Editing an antibody Fv against an acylphosphatase

The target is an acylphosphatase from Candidatus Micrarchaeota.

Target sequence: MVFAIHIQVFGAVQGVFFRANTQAMASKLNLVGWVTNKKDGSVEILAEGSRSSLEKLLEWCYHGPENAHVKELEFAWVEPKNNSKEFSVIR

Starting antibody Fv, numbered sequentially along each chain: VH: QVQLVQSGAEVKKPGSSVKVSCKASGGSFSNIYIGWVRQAPGQGLEWMGVINLSLGVTDYPQRFQGRVTITADESTATAYMELRSLRSDDTAVYYCARAKFLENGAGILDYWGQGTLVTVSS VL: DIQMTQSPSSLSASVGDRVTITCRASDMPFAQMNWYQHKPGEAPKLLIYSTSNLYTGVPSRFSGSGSGTDFTLTINNLQPEDFATYYCQQTKYDDYSFGGGTKVEIK

Modelled complex:
Amino acid sequence: MVFAIHIQVFGAVQGVFFRANTQAMASKLNLVGWVTNKKDGSVEILAEGSRSSLEKLLEWCYHGPENAHVKELEFAWVEPKNNSKEFSVIR
Amino acid sequence: QVQLVQSGAEVKKPGSSVKVSCKASGGSFSNIYIGWVRQAPGQGLEWMGVINLSLGVTDYPQRFQGRVTITADESTATAYMELRSLRSDDTAVYYCARAKFLENGAGILDYWGQGTLVTVSS
Amino acid sequence: DIQMTQSPSSLSASVGDRVTITCRASDMPFAQMNWYQHKPGEAPKLLIYSTSNLYTGVPSRFSGSGSGTDFTLTINNLQPEDFATYYCQQTKYDDYSFGGGTKVEIK
Repeated sequence: MVFAIHIQVFGAVQGVFFRANTQAMASKLNLVGWVTNKKDGSVEILAEGSRSSLEKLLEWCYHGPENAHVKELEFAWVEPKNNSKEFSVIR
Repeated sequence: QVQLVQSGAEVKKPGSSVKVSCKASGGSFSNIYIGWVRQAPGQGLEWMGVINLSLGVTDYPQRFQGRVTITADESTATAYMELRSLRSDDTAVYYCARAKFLENGAGILDYWGQGTLVTVSS
Repeated sequence: DIQMTQSPSSLSASVGDRVTITCRASDMPFAQMNWYQHKPGEAPKLLIYSTSNLYTGVPSRFSGSGSGTDFTLTINNLQPEDFATYYCQQTKYDDYSFGGGTKVEIK
């Protein structure tokens, strides 16, 4: 069963390689999708895969990489599009 | 105080690849990022990408995606940058540098290797 | 999307002069700017970090300022050893991009 989650992460989260660390975590969890930096200073993630793996990714995002300071996180379960083959950093 | 020592100069033919090493010493290496910057003759500094030395996490700018591979050997505190399908305009001095993150999340390149000249000629 | 415009590309100045180098980073309202000095045959050296903070060991005649999209490096009382190329750098987008550089020639 494939699920999808949309996550938006707020705080001191850009300039700390949040996107690269998200890609590494998602790939280890066999998730597909993408992560990007938003102009408002947030990080946006769309991930697809198993429910258990998505829950692990979400939990990690509350902390992020060691140098990030996550102040707030918003998420929603969304419909999977099943059109990704890998987890990508989008610039 | 961190020191970064790079491998020696290389002369390469177009179409080949080069792998430059960068050995870190003199500090704590947990959660250390090593970035790579090059400078072609008469040109400015160009960011090539980064690796976390202990976790192996990498990031590359789009123009190098697919041509560059950065790897690490945590046991020897060494990062490697491999550039494939070399062209004459890849002739440059290649630097490694430690990326350090400040409390506000911003990064700096505070310790630099001595540079490695790579010459690509036919 | 981030474009870094550094100006001037070169300048000539006398010992004792005050010189100002500018860097514009479009679409970066929360940017922090680092500044590096690069001399031929040497690795680059960090001068200023987070826009205005002087790195350890850097002479106080160097200063940085700016906000929004416009940032400056100022060298007061220019010295013969300040002949170098200077680069701005942004790190907000993990693409540690550099400005095009400003060559300072002392005459």

All structures here are computer models, and each effect on binding is a prediction calculated from them rather than a measurement.

What happens on changing heavy-chain Phe101 to Tyr in CDR-H3? The edit scores below the starting design, which remains the reference, meaning the best design so far. Phe101 lies against Val16, Phe17 and Asn67 of the target. Tyrosine adds a hydroxyl that may be awkward in this partly hydrophobic spot, but the variant cannot be placed reliably enough to tell.

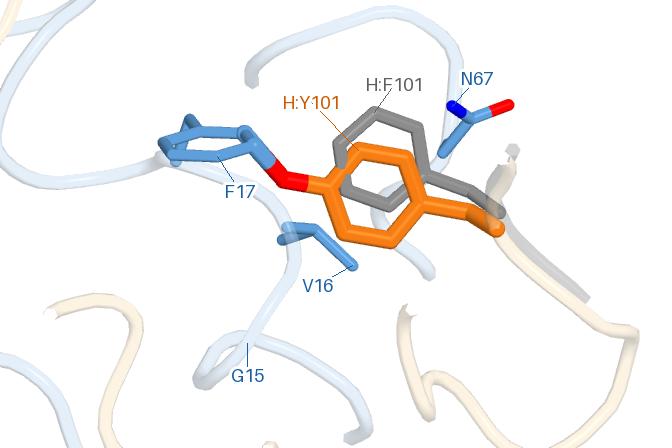
Heavy-chain Phe101 to Tyr, with the old side chain gray, the new one orange, and target Gly15, Val16, Phe17 and Asn67 blue. Each close-up shows one of several predicted models, with close polar atoms joined by dashes; a bond that most other predictions lack is treated as absent in the text.

How does light-chain Asp94 to Asn, in CDR-L3, compare? It is predicted to be damaging. The aspartate hydrogen-bonds to the backbone of target Gly15, Val16 and Phe17 and forms a salt bridge with target Arg19. Asparagine has a similar shape but no charge, and its binding position is uncertain. The likely lesson is that this target loop prefers a carboxylate.

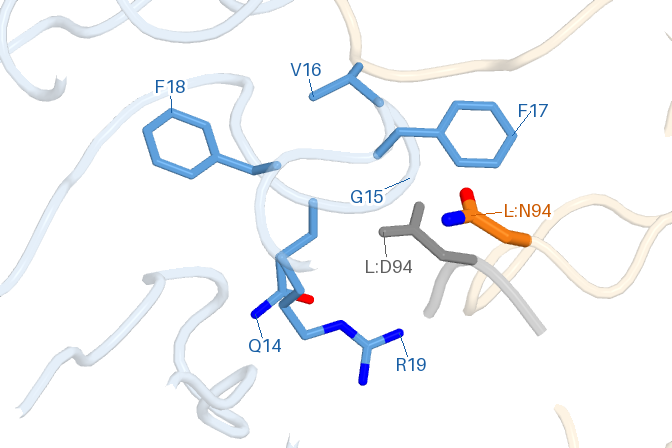
Light-chain Asp94 to Asn, beside the target stretch from Gln14 to Arg19.

What does light-chain Lys92 to Gln do in the same loop? This edit is predicted to be advantageous and joins the reference. Glutamine keeps the backbone-to-backbone hydrogen bond with target Gly15 but gives up lysine's packing against target Gln14. Light-chain Tyr96 now rests against Gly15 and hydrogen-bonds to its backbone. That closer fit may outweigh losses elsewhere: heavy-chain Asp59 leaves target Ala20, and light-chain Tyr93 loses its backbone hydrogen bond to target Arg19.

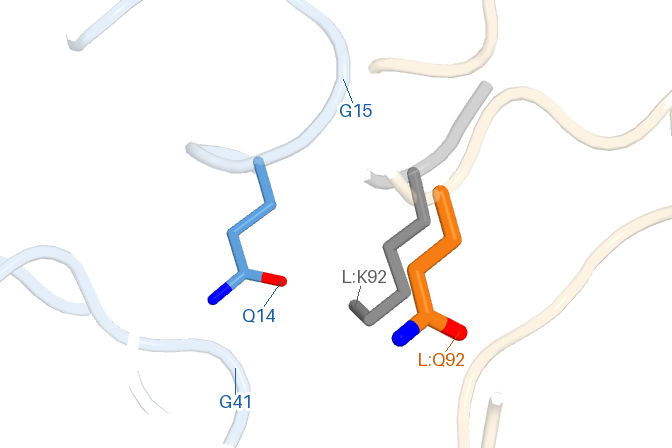
Light-chain Lys92 to Gln, with target Gln14, Gly15 and Gly41.

What comes of pairing heavy-chain Thr58 to Leu with light-chain Tyr96 to Leu? The pair scores far below the reference. Thr58, in CDR-H2, only grazes target Ala20, whereas Tyr96, in CDR-L3, lies against target Gly15 and Phe17 and bonds to the Gly15 backbone. Tyr96 therefore has more to lose, but the variant has no dependable model and this trial cannot separate the edits.

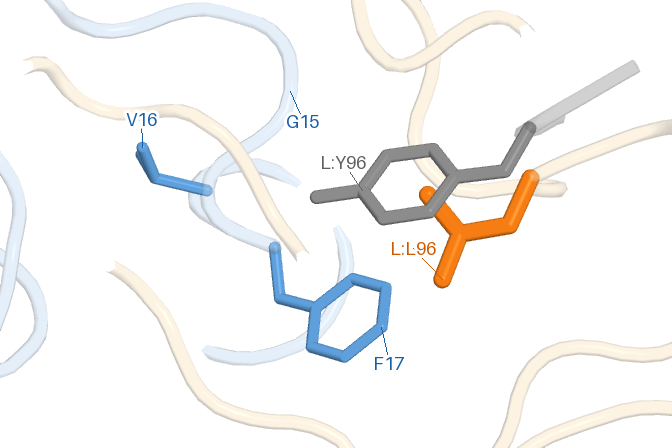
Light-chain Tyr96 to Leu, with target Gly15, Val16 and Phe17.

How does heavy-chain Phe101 to Tyr fare with light-chain Gln92 in place? It is strongly disfavored by the calculation. Phenylalanine still meets target Val16, Phe17 and Asn67 in the reference, while the tyrosine variant again has no trustworthy placement. The light-chain edit apparently does nothing to accommodate the hydroxyl.

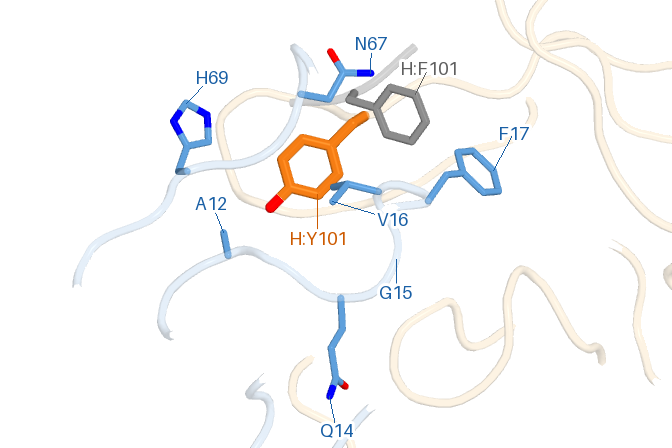
Heavy-chain Phe101 to Tyr, among target residues including Val16, Phe17, Asn67 and His69.

What is the effect of heavy-chain Tyr33 to Glu in CDR-H1? It is predicted to be very damaging. Tyr33 both presses against target Phe17 and hydrogen-bonds to target Asn21. Glutamate would remove the aromatic surface and put a charge beside a hydrophobic ring. That is a plausible cost, although the variant's own contacts remain uncertain.

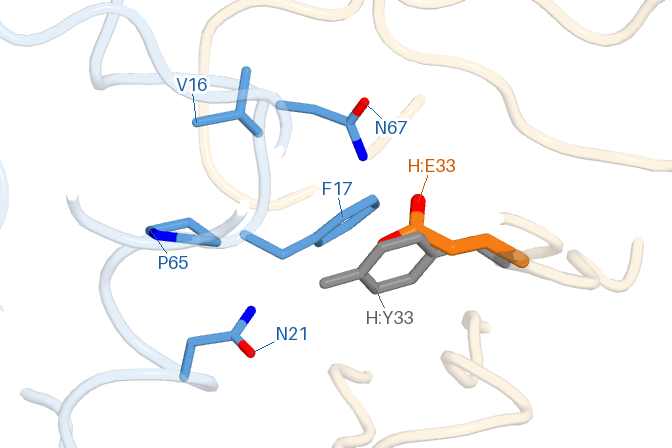
Heavy-chain Tyr33 to Glu, laid onto the earlier design's pose, with target Val16, Phe17, Asn21 and Asn67.

What follows from light-chain Tyr93 to Phe in CDR-L3? The edit is predicted to be tolerated, scoring about level with the reference, and is not kept. Tyr93 only brushes target Gln14, Gly15 and Asn37, while phenylalanine settles against Asn37 and restores the backbone hydrogen bond to target Arg19. Heavy-chain Asp59 regains target Ala20, but light-chain Tyr96 loses its packing against Gly15. The hydroxyl at position 93 appears dispensable.

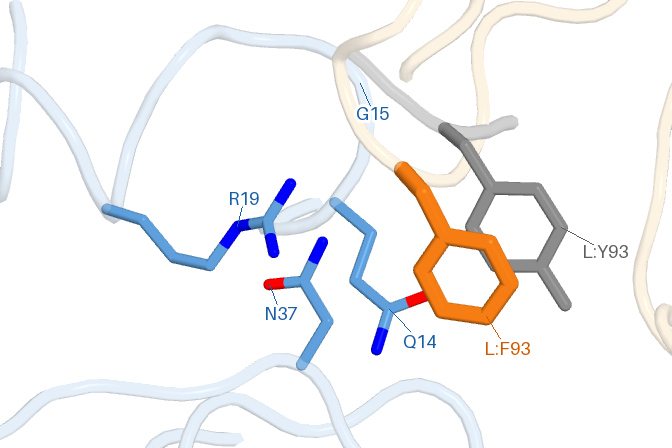
Light-chain Tyr93 to Phe, with target Gln14, Gly15, Arg19 and Asn37.

And what of light-chain Tyr93 to Asp? It scores far above the reference and is carried forward alongside Gln92. The contacts do not explain the gain: aspartate only skims target Gly15, Arg19 and Asn37, and light-chain Phe30 loses its contact with target Asp40. Since phenylalanine makes little difference here, one possibility is that a negative charge near Arg19 helps more than a ring does, even without a steady salt bridge.

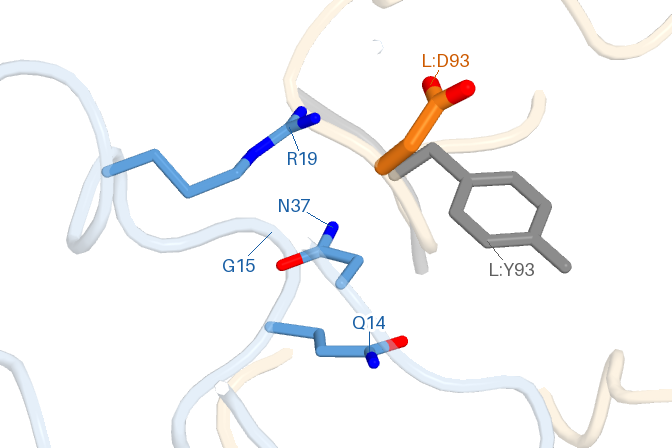
Light-chain Tyr93 to Asp, with target Gln14, Gly15, Arg19 and Asn37.

How do heavy-chain Asp59 to Gln and light-chain Asp94 to His perform together? They are heavily disfavored by the calculation. Asp59, in CDR-H2, touches target Phe17 and Ala20 and forms a salt bridge with target Arg91, while Asp94 holds the target's loop backbone and Arg19. Each edit takes an acidic partner from an arginine, so either could be costly. No reliable structure emerges for the variant.

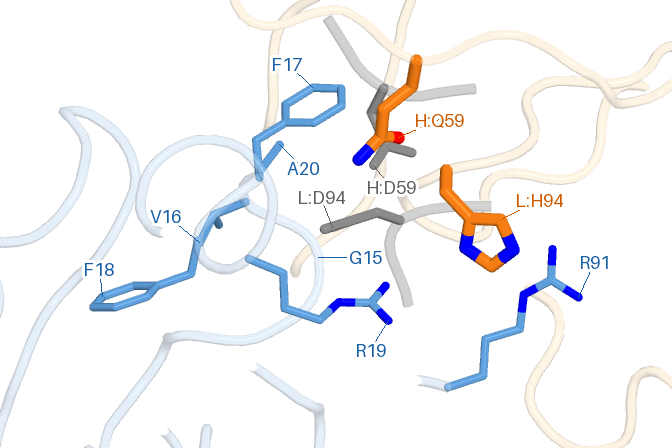
Light-chain Asp94 to His and heavy-chain Asp59 to Gln, with target Gly15 through Ala20 and Arg91.

What does light-chain Tyr96 to Leu do by itself? It is predicted to be severely damaging. Leucine still reaches target Phe17 but loses both the packing and the hydrogen bond at target Gly15. New contacts from heavy-chain Phe101 to Gly15 and from light-chain Phe30 to target Gly41 do not compensate. Hydrophobic bulk seems insufficient without tyrosine's reach and hydroxyl, which could also account for the earlier result with heavy-chain Thr58 to Leu.

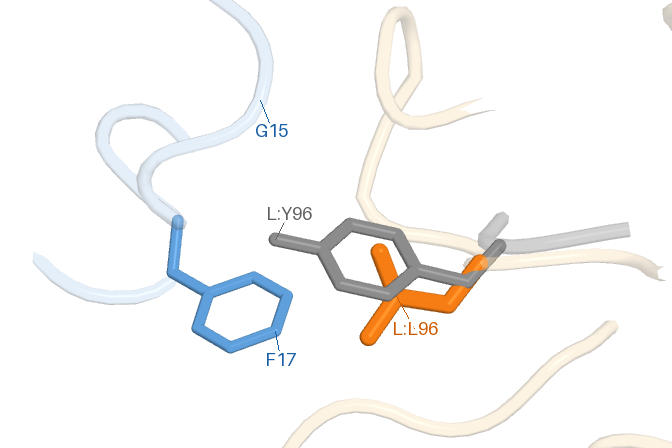
Light-chain Tyr96 to Leu, beside target Gly15 and Phe17.

What if heavy-chain Asn104 to Trp accompanies light-chain Asp94 to Thr? The combination scores far below the reference. Asn104, in CDR-H3, scarcely reaches target Ala12, whereas Asp94 is closely engaged with the target's loop backbone and Arg19. Threonine cannot supply that salt bridge, which fits the other losses at position 94. Still, the variant's placement is doubtful, and tryptophan may share the cost.

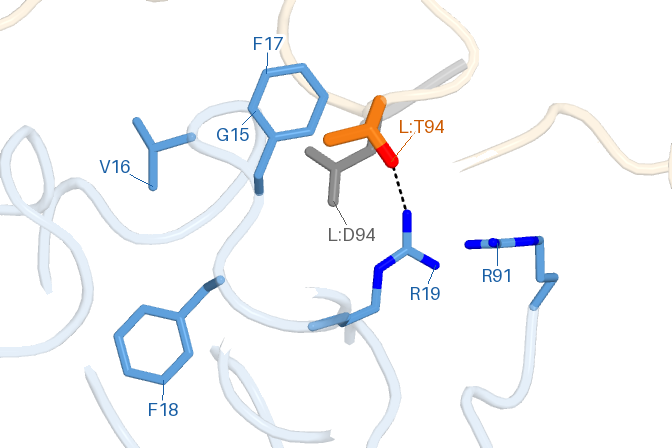
Light-chain Asp94 to Thr, with target Gly15 through Arg19 and Arg91.

Where do heavy-chain Tyr33 to Glu and Leu102 to Tyr leave the design? It scores below the reference. Glu33 finds a hydrogen bond to target Asn67 but abandons target Phe17 and Asn21. In CDR-H3, Leu102 has no lasting contact, and its replacement merely brushes target His69. Light-chain Phe30 picks up target Asp40 and Gly41. Given the earlier trial of Glu33 alone, losing Tyr33 is the likelier cause.

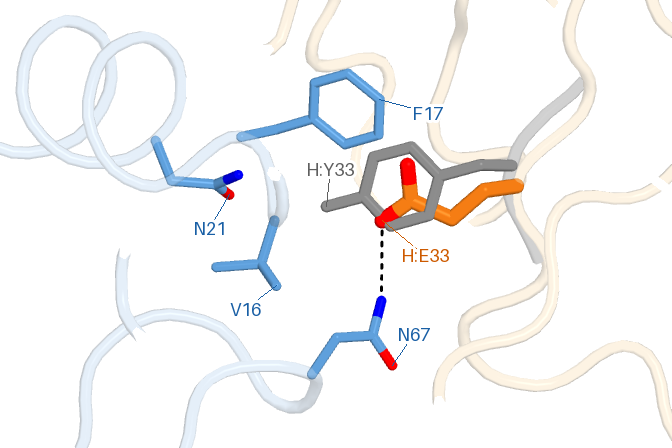
Heavy-chain Tyr33 to Glu, with target Val16, Phe17, Asn21 and Asn67.

How does the design respond to heavy-chain Asn52 to Asp in CDR-H2? The edit is disfavored by the calculation. Neither residue makes a steady contact with the target. Light-chain Asp93 even gains a salt bridge to target Arg19, and light-chain Phe30 meets target Asp40, so the contacts leave this result unexplained.

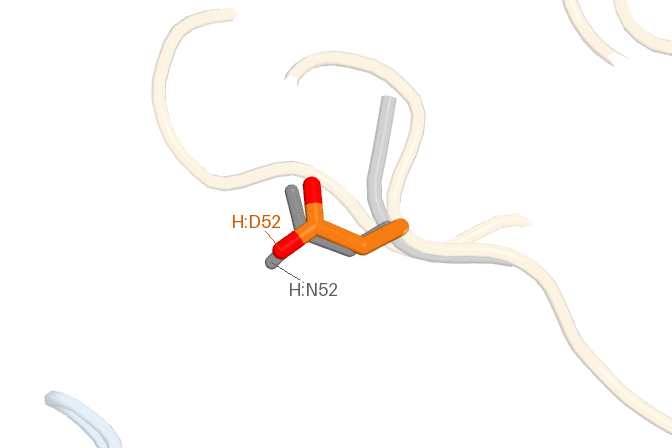
Heavy-chain Asn52 to Asp, with no target residue close enough to be drawn.

What does heavy-chain Phe101 to Tyr give now that light-chain Asp93 is also present? It again scores below the reference. This time tyrosine can be placed, and it meets the same target Val16, Phe17 and Asn67 as phenylalanine, while light-chain Phe30 gains target Asp40. The hydroxyl forms no hydrogen bond with the target, so it may be shedding water without gaining a partner.

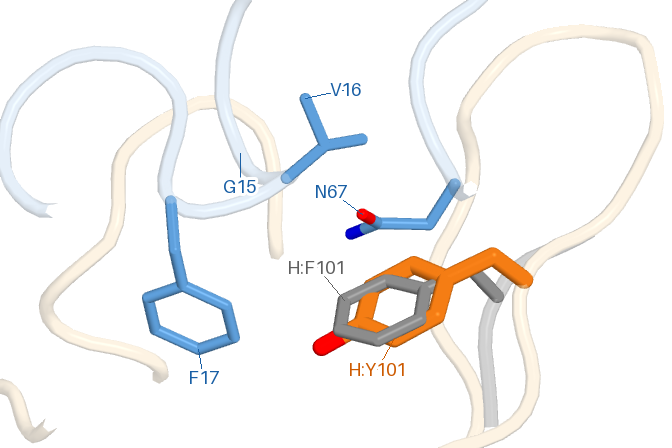
Heavy-chain Phe101 to Tyr, beside target Gly15, Val16, Phe17 and Asn67.

What results from heavy-chain Tyr33 to Leu together with Asn104 to Trp on the same chain? The pair is predicted to be damaging. Leucine keeps contact with target Phe17 but cannot hydrogen-bond to target Asn21. Trp104 trades a glancing touch on target Ala12 for packing against target His69 and Lys71, and light-chain Asp94 adds packing against target Gly15. Tyrosine's ring and hydrogen bond may be worth more than these additions, though neither edit is isolated.

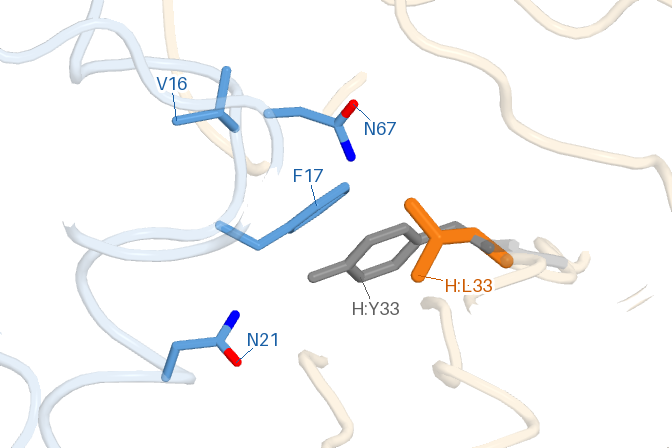
Heavy-chain Tyr33 to Leu, with target Val16, Phe17, Asn21 and Asn67.

How do the neighboring heavy-chain edits Leu102 to His and Glu103 to Asp fare in CDR-H3? They are favored by the calculation, and both enter the reference. His102, like leucine, has no persistent target contact. Glu103 only grazes target Ala12 and His69, whereas Asp103 makes a backbone hydrogen bond to His69. Light-chain Phe30 also gains target Gly41. The loop may sit better against the target, but the credit belongs to the pair.

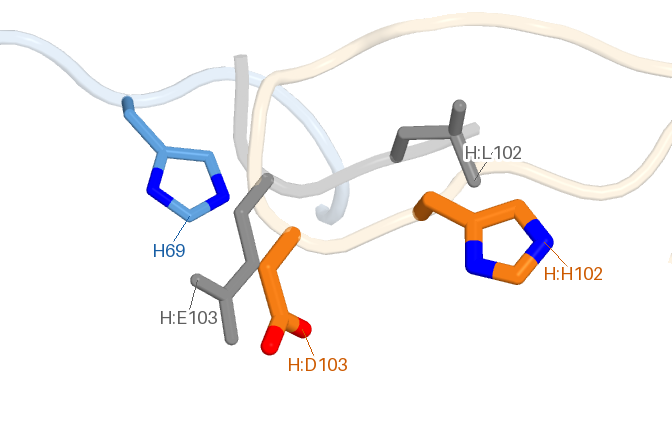
Heavy-chain Glu103 to Asp and Leu102 to His, with target His69.

What happens with heavy-chain Val57 to Trp in CDR-H2? It scores far below the reference. Valine fits against Ala20 and Asn21 on a target helix. Tryptophan keeps those contacts, reaches target Phe17 and hydrogen-bonds to Asn21, but heavy-chain Tyr33 loses its own bond to Asn21. The large ring probably crowds a useful arrangement, showing that added contact need not improve predicted binding.

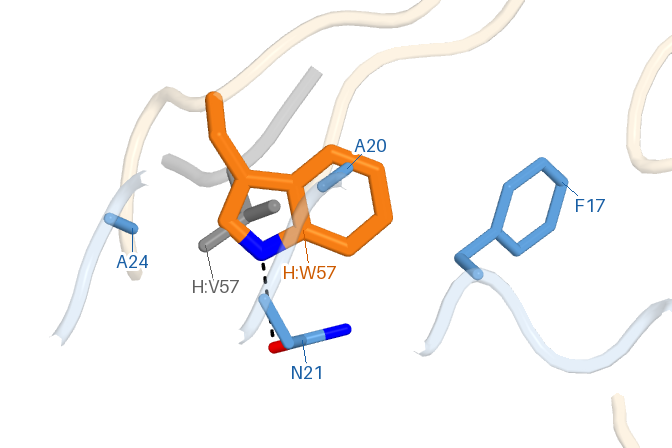
Heavy-chain Val57 to Trp, with target Phe17, Ala20, Asn21 and Ala24.

What is the effect of heavy-chain Phe101 to Ala? It is predicted to be highly damaging. Alanine retains contact with target Asn67 but no longer reaches target Val16 or Phe17. Together with the tyrosine trials, this suggests that the position needs a side chain both large and nonpolar.

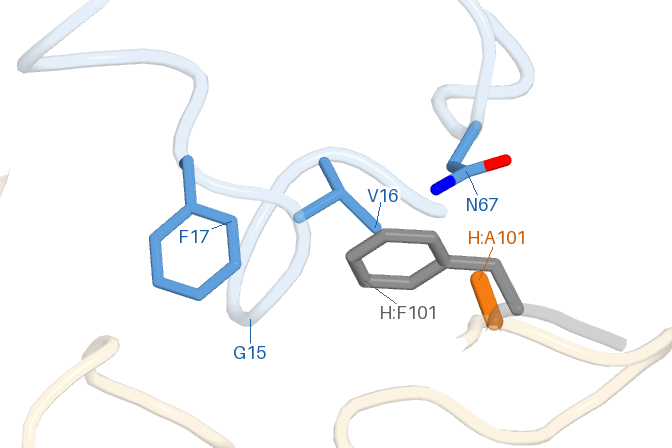
Heavy-chain Phe101 to Ala, with target Gly15, Val16, Phe17 and Asn67.

The best design overall carries light-chain Lys92 to Gln and Tyr93 to Asp, plus heavy-chain Leu102 to His and Glu103 to Asp. It scores far above the starting design, and its interface is modelled with confidence.

Final design: VH: QVQLVQSGAEVKKPGSSVKVSCKASGGSFSNIYIGWVRQAPGQGLEWMGVINLSLGVTDYPQRFQGRVTITADESTATAYMELRSLRSDDTAVYYCARAKFHDNGAGILDYWGQGTLVTVSS VL: DIQMTQSPSSLSASVGDRVTITCRASDMPFAQMNWYQHKPGEAPKLLIYSTSNLYTGVPSRFSGSGSGTDFTLTINNLQPEDFATYYCQQTQDDDYSFGGGTKVEIK

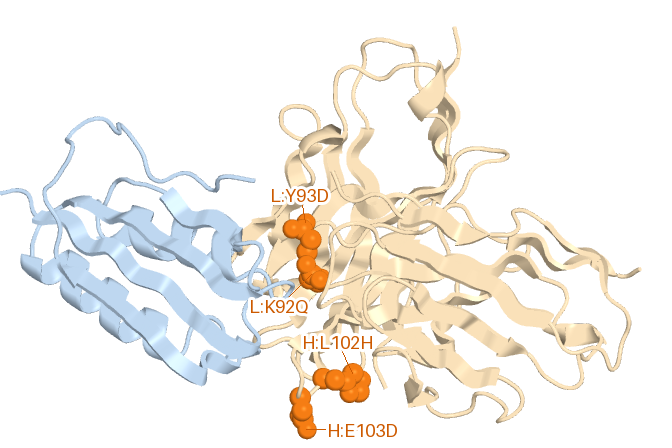
The whole final complex, with the target pale blue, the binder pale orange, and side chains that differ from the start as orange spheres.

The predictions favor a binder that surrounds target Phe17 and satisfies the backbone of the loop leading into it. On the heavy chain, that means a nonpolar aromatic ring at 101, a tyrosine at 33 that also bonds to target Asn21, and a compact side chain such as valine at 57. On the light chain, it means aspartate at 94, facing the loop backbone and target Arg19, and tyrosine at 96, spanning target Gly15 and Phe17. Heavy-chain Val50 against Phe17, Asp59 paired with target Arg91, and Asn31 bonded to target Glu66 also persist, though none is tested alone.

The predicted gains lie around this core: glutamine at light-chain 92, histidine and aspartate together at heavy-chain 102 and 103, and especially aspartate at light-chain 93, near target Arg19. The calculation argues against removing the charge at light-chain 94, replacing the core aromatics with aliphatic or charged side chains, adding a hydroxyl at heavy-chain 101, or introducing tryptophan at heavy-chain 57 or aspartate at heavy-chain 52.